The target is a HigA family addiction module antitoxin from the Terrabacteria group, possibly a single domain of it. The site is mostly helical, with aromatic and aliphatic side chains alongside polar and charged ones. Our binder is a 113-residue nanobody.

Target sequence: MHIAYRLAKEIHIPQSRISDILSGERGITADTAMRFAMYFGTTPQFWLNIQNQYDLDMLKVSGKIVNMSDIRPYNLMQG

Starting nanobody: DVQLVESGGGLVQPGGSLRLSCAASESISDDHPMAWYRQGPGEQRELVAVIMKKSRIAYADSVKGRFTISRDNAKNMVYLLMSNLRPEDTAVYYCNRIANNPWGQGTQVTVSS

Backbone model:
């Protein structure tokens, strides 16, 4: 947890929020992504893409895609 | 502080591959995000890849699709598999935690024909 304390101090957000993000219990918001981007010298998209990929992976593992199997591509619908 | 030793760099031709290794002085767990950075000639050090708990991974746009970060906690190792290398990938590569830990010596990667 030393890393969460130091990071929280440097980017001015609560240590508990950092710890939850690092553990995967809290998602990465735009505000947090911007603060990480400023601190690490990245784009905010660098950090937001972690969240997007994780959400898509969880959807695939959950089996919820089966409920979407009847969705037909627009370009296959003639009228 | 965690001491980190990078290795596996070298001279490769464009399109080649290298696997970088990072040995940590103490046990690393999934709770500790690990990262690879690089510093090219006359450039600032930049974050290239991050691996976090629950296999959450990010890459800089410049290396996405070509580099793969991984970790082996049993061996206290972090890796960077670099494929389809380009001259602009030439840099000293460092592994580190994502916050306030001393830098190692790094490992030089040179991509030149």
């Amino acid at each position: 947890m030393h890393i969460a304390y130091r990071l929280a101090k440097e980017i001015h957000i609560p240590q508990s929020r950092i710890s939850d993000i690092l553990s995967g219990e809290r998602g990465i918001t735009a505000d947090t992504a911007m603060r990480f981007a400023m601190y690490f010298g990245t784009t905010p998209q660098f950090w937001l893409n972690i969240q997007n990929q994780y959400d898509l992976d969880m959807l695939k593992v959950s089996g919820k895609i089966v409920n979407m199997s009847d969705i037909r591509p627009y370009n296959l619908m003639q009228g | 502080d965690v001491q980190l030793v990078e290795s596996g760099g070298g001279l490769v031709q464009p399109g080649g591959s290298l696997r970088l290794s990072c040995a940590a002085s103490e046990s690393i767990s999934d709770d500790h995000p690990m990262a690879w950075y690089r510093q090219g000639p006359g450039e600032q050090r930049e974050l290239v890849a991050v691996i976090m708990k629950k296999s959450r991974i990010a890459y800089a746009d410049s290396v996405k699709g070509r580099f793969t970060i991984s970790r082996d906690n049993a061996k206290n190792m972090v890796y960077l598999l670099m494929s389809n290398l380009r001259p602009e990938d030439t840099a000293v590569y460092y592994c580190n935690r994502i916050a306030n830990n001393p830098w190692g010596q790094g490992t030089q990667v040179t991509v030149s024909s």

Every structure and binding change here is computed, not measured. Numbering runs sequentially along each chain rather than by an antibody scheme. Each mutant is made from, and compared with, the best design so far, which we call the parent sequence.

Q: Lys54 in CDR2 forms a salt bridge with target Glu25 and rests on target Tyr54. Rate threonine in its place: helps, hurts, or neutral?

A: It hurts predicted binding badly, and no reliable pose emerges. Threonine, short and uncharged, probably cannot replace lysine's reach to the glutamate.

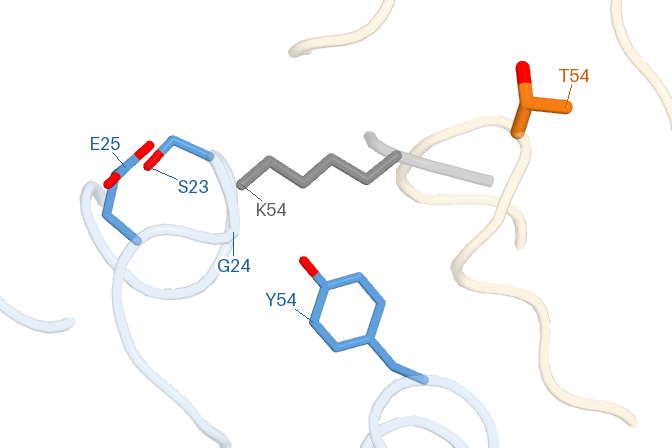
Threonine (orange) in place of Lys54 (gray), overlaid on the parent's pose, with target Ser23, Gly24, Glu25 and Tyr54 (blue). Here and below, any dashes link polar atoms that lie close in one sampled model; the description keeps to bonds found in a majority of the models.

Q: Arg97 in CDR3 only grazes target Ile3. Is glycine in its place positive, negative, or null for affinity?

A: Negative, by prediction, and the mutant cannot be placed with confidence. So faint a contact hardly explains this; arginine may instead support the loop's shape.

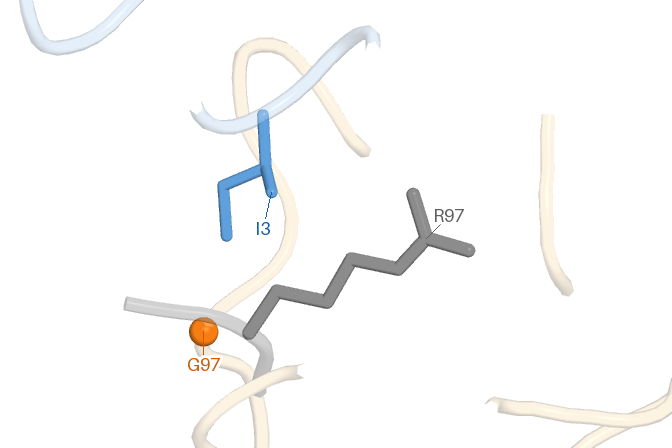
Glycine in place of Arg97, overlaid on the parent's pose, with target Ile3.

Q: Ala99 in CDR3 sits against target Ile3. What does histidine in its place do to target engagement?

A: Little change is predicted. Histidine keeps that contact, adds target Arg6 and Tyr39, and hydrogen bonds to the tyrosine. The cost of burying a polar ring may offset those gains.

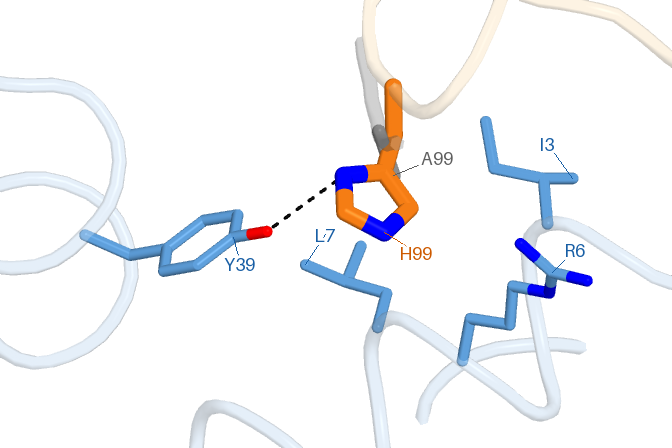
Histidine in place of Ala99, with target Ile3, Arg6, Leu7 and Tyr39.

Q: Suppose we put lysine in place of Tyr59, a CDR2 residue that brushes target Phe46. What happens to binding?

A: Predicted binding stays put. Lysine brushes the same ring, while binder Asn100 gains a hydrogen bond to target Arg6 and binder Lys54 loses its salt bridge. These may cancel, or that bridge may be only part of what Lys54 offers.

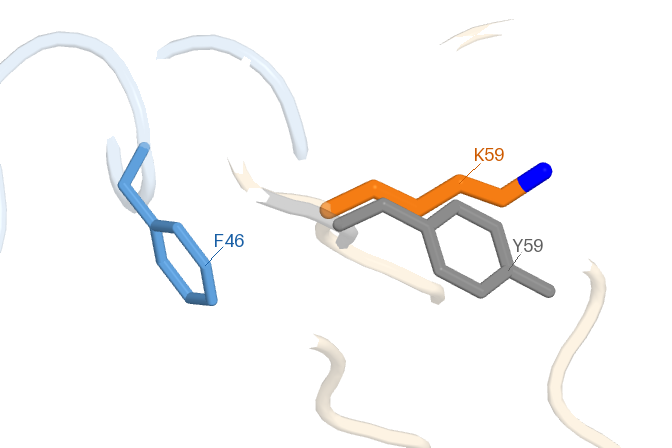
Lysine in place of Tyr59, with target Phe46.

Q: Asn101 in CDR3 has no lasting contact with the target. With glycine in its place, does the mutant hold on more tightly?

A: Yes, in the prediction, and it becomes the parent sequence. Glycine only skims target Arg6, but binder Ile98 now meets target Trp47, and binder Ala99 meets target Phe40. A more flexible backbone probably lets these neighbours settle against the rings.

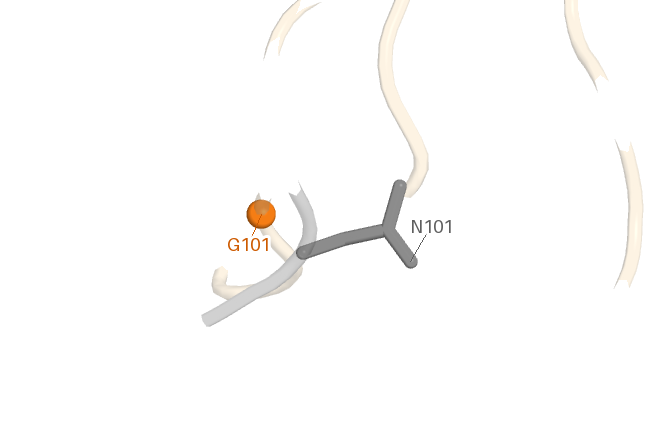
Glycine in place of Asn101, with no target residue near enough to draw.

Q: Met52 in CDR2 lies against target Leu22 and Ile50. Does leucine in its place help, hurt, or do neither?

A: Neither, as modelled. Leucine keeps target Ile50 but loses Leu22, so a partial hydrophobic contact seems sufficient.

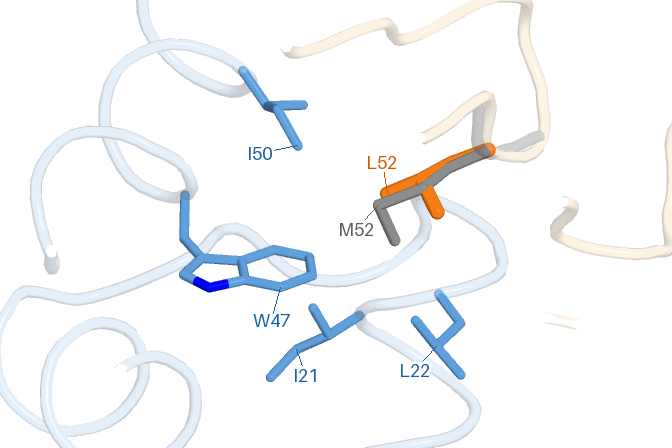
Leucine in place of Met52, with target Ile21, Leu22, Trp47 and Ile50.

Q: Asn100 in CDR3 now just grazes target Met1. Is aspartate in its place positive, negative, or null for affinity?

A: Null is the prediction. Aspartate's charge could suit target Arg6, but the two scarcely meet.

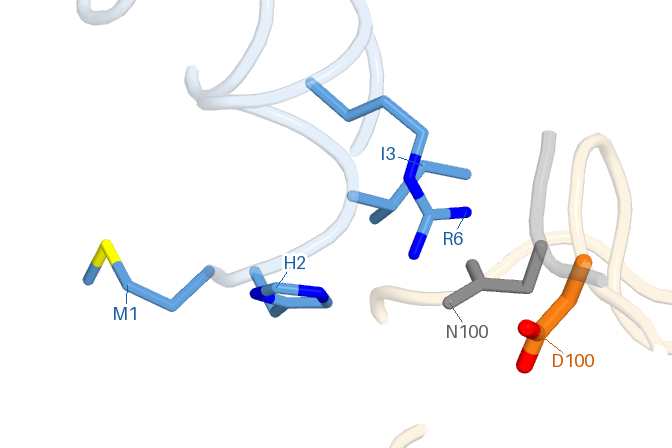
Aspartate in place of Asn100, with target Met1, His2, Ile3 and Arg6.

Q: Asp31 in CDR1 lightly touches target Leu22 and Ser23. What follows for engagement with phenylalanine in its place?

A: Much weaker predicted engagement. The ring finds no steady partner, and binder Ala99 loses target Phe40. An unpartnered hydrophobic group may disturb the loop and shift how the nanobody sits.

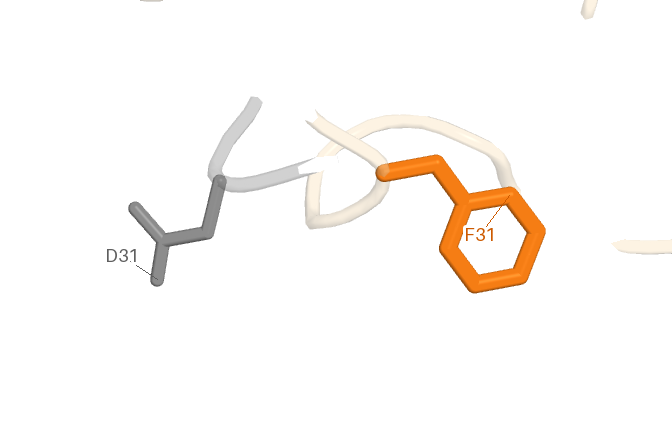
Phenylalanine in place of Asp31, with the parent overlaid on the mutant's pose and no target residue near enough to draw.

Q: Ala58 in CDR2 presses against target Phe46 and Ile50. If we put glycine in its place, what happens to binding?

A: Predicted binding increases greatly, and the edit joins the parent sequence. Glycine only brushes those residues, while binder Ala99 gains a backbone hydrogen bond to target Arg6. Removing the methyl group may let the whole binding face seat better.

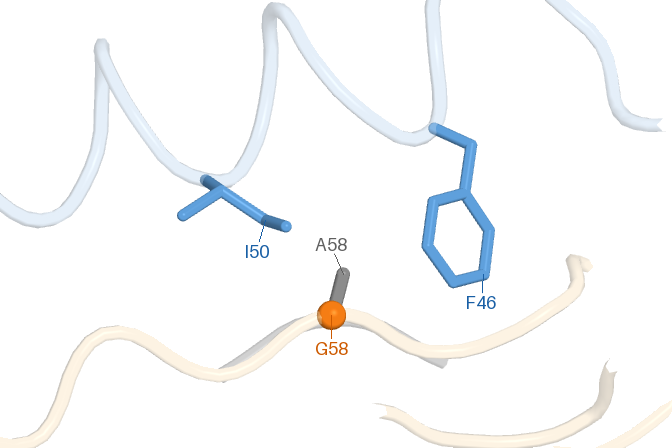
Glycine in place of Ala58, with target Phe46 and Ile50.

Q: Lys53 in CDR2 leans on target Ser23. Does serine in its place tighten the hold?

A: Seemingly not; the modelled grip stays similar. Serine hydrogen bonds to the backbone of target Leu22 and Ser23, and binder Asp31 settles against that Ser23. Binder Met52 loses target Leu22, however, which may even the trade.

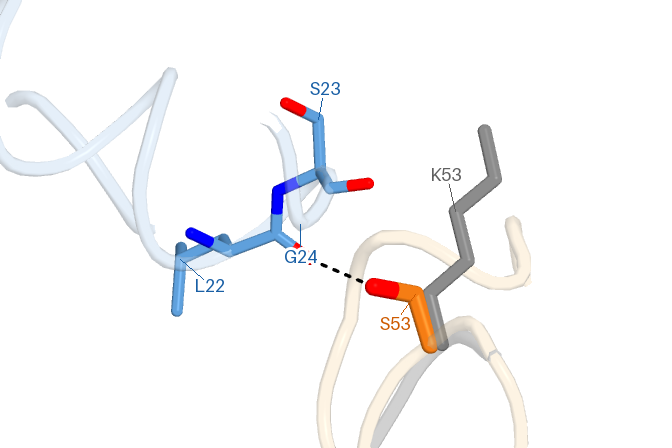
Serine in place of Lys53, with target Leu22, Ser23 and Gly24.

Q: Take arginine in place of Lys53, arginine in place of Gly58 and methionine in place of Ala99. Lys53 touches target Ser23, and Gly58 skims target Phe46 and Ile50. Ala99 contacts target Leu7, Tyr39 and Phe40, with a backbone hydrogen bond to target Arg6. Does the combination help, hurt, or do neither?

A: It hurts predicted binding severely, leaving no dependable pose. Crowding by arginine at binder position 58 is plausible, but we cannot single out any edit.

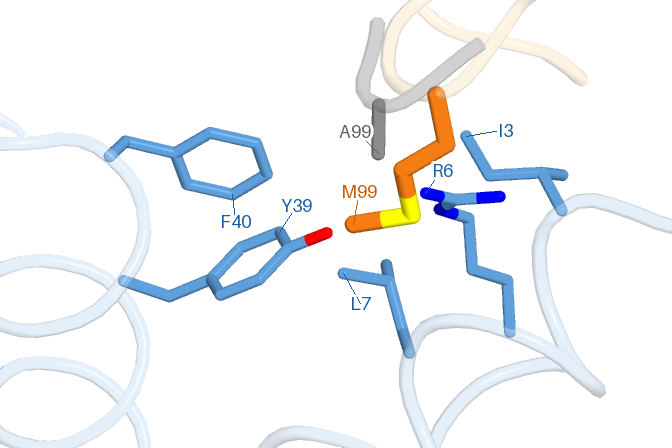
Methionine in place of Ala99, overlaid on the parent's pose, with target Ile3, Arg6, Leu7, Tyr39 and Phe40.

Q: Binder Tyr59 still grazes target Phe46. Is threonine in its place positive, negative, or null for affinity?

A: Null, as computed. Threonine grazes the ring as tyrosine and lysine do, suggesting a peripheral, tolerant position.

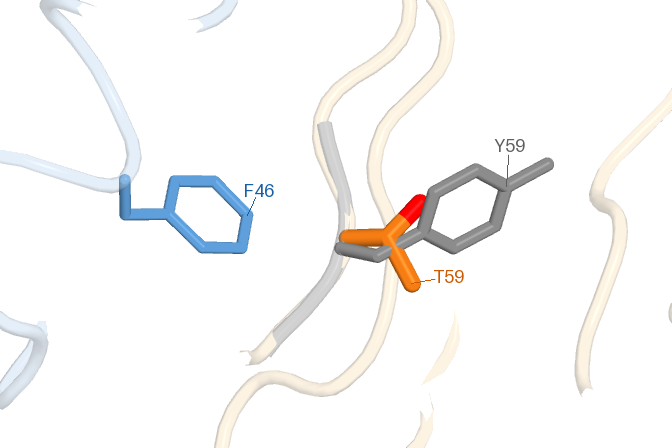
Threonine in place of Tyr59, with target Phe46.

Q: Consider asparagine in place of Pro33 in CDR1, with leucine in place of Ile98 and glycine in place of Asn100 in CDR3. Pro33 rests on target Leu22, Ile98 on target Phe40 and Trp47, and Asn100 now lacks a steady partner. What is the consequence for engagement?

A: Stronger predicted engagement, so all three enter the parent sequence. Asn33 hydrogen bonds to the backbone of target Leu22, Leu98 keeps both aromatic partners, and Gly100 brushes target Ile3 and Arg6. Binder Lys54 gains a hydrogen bond to the backbone of target Gly24. Binder Arg97 takes over from binder His32 against target Ile3, and binder Val50 loses target Trp47. The new hydrogen bonds may contribute, but the credit belongs to the set.

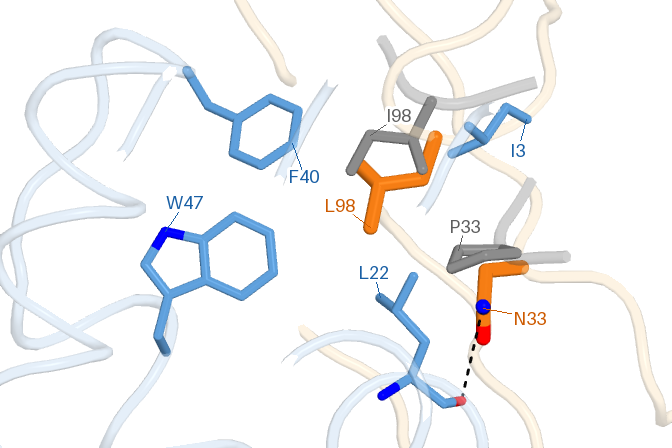
Leucine in place of Ile98 and asparagine in place of Pro33, with target Ile3, Leu22, Phe40 and Trp47.

Q: Gly101 in CDR3 now makes no persistent target contact. Does glutamate in its place give a tighter hold?

A: Seemingly not; the predicted grip stays similar. Glutamate only skims target Arg6. If flexibility explains the earlier gain here, binder Gly100 may now supply it, or losing asparagine may be what matters.

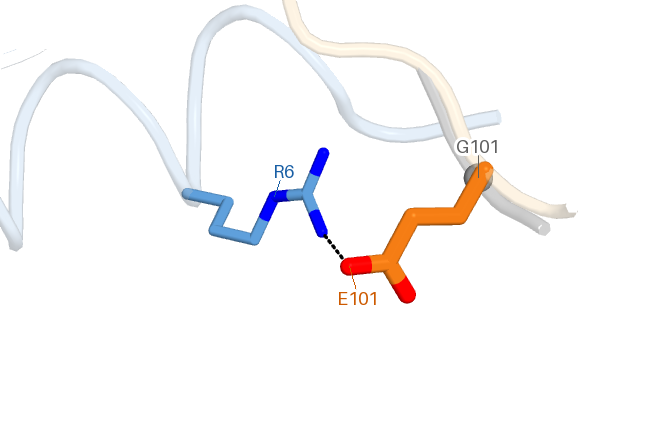
Glutamate in place of Gly101, with target Arg6.

Q: Binder Gly58 lightly touches target Phe46 and Ile50. What happens to binding with glutamine in its place?

A: Predicted binding decreases, although glutamine makes fuller contact with both. Its bulk may hold the surrounding surface away.

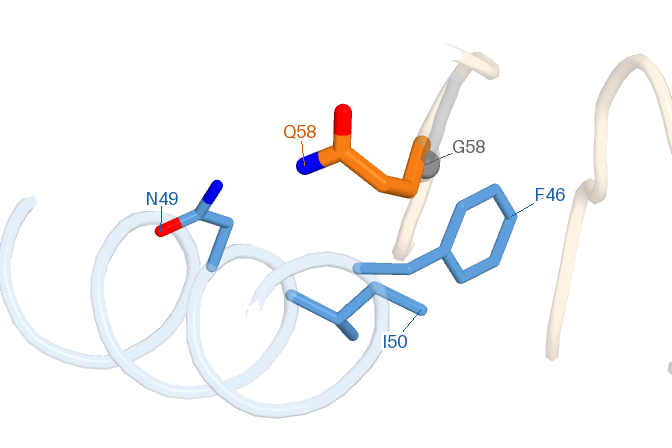
Glutamine in place of Gly58, with target Phe46, Asn49 and Ile50.

Q: Rate the smaller serine in place of Gly58, facing that same target pair: helps, hurts, or neutral?

A: It hurts predicted binding. Serine contacts both and hydrogen bonds to the backbone of target Phe46. Yet alanine, glutamine and serine all trail glycine, suggesting either very little room or a backbone shape that suits glycine.

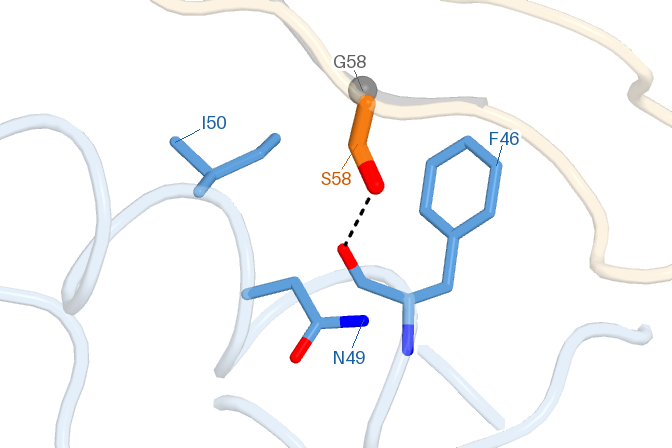
Serine in place of Gly58, with target Phe46, Asn49 and Ile50.

The best design carries Asn33, Gly58, Leu98, Gly100 and Gly101. It is predicted to bind far better than the starting nanobody, with a confidently modelled interface.

Final nanobody: DVQLVESGGGLVQPGGSLRLSCAASESISDDHNMAWYRQGPGEQRELVAVIMKKSRIGYADSVKGRFTISRDNAKNMVYLLMSNLRPEDTAVYYCNRLAGGPWGQGTQVTVSS

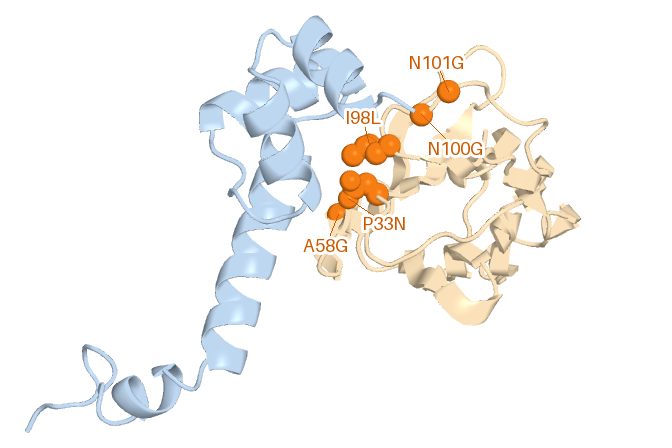
The final complex, with the target pale blue, the binder pale orange and side chains that differ from the start as orange spheres.

So what does this target want? The predictions favor hydrophobic side chains over its Phe40, Phe46 and Trp47, supplied by binder Leu47 in the framework, Val50 and Leu98. They favor glycine at binder position 58 and accept methionine or leucine at 52, against target Ile50.

Beside that patch, they favor polar partners for the target's backbone: binder Asn33 for target Leu22, binder Arg56 for target Ile21 and Leu22, and binder Lys54 for target Gly24, with its long, positive side chain also pairing with target Glu25. Binder Leu47, Val50 and Arg56 are never edited, so their roles rest on modelled contacts alone. In CDR3, the favored design keeps Arg97, bonds Ala99's backbone to target Arg6, and has glycine nearby.

Binder positions 53 and 59 tolerate the single edits tried. The predictions argue against threonine at 54, glycine at 97, phenylalanine at 31 and even a small side chain at 58, where added contacts come with weaker computed binding.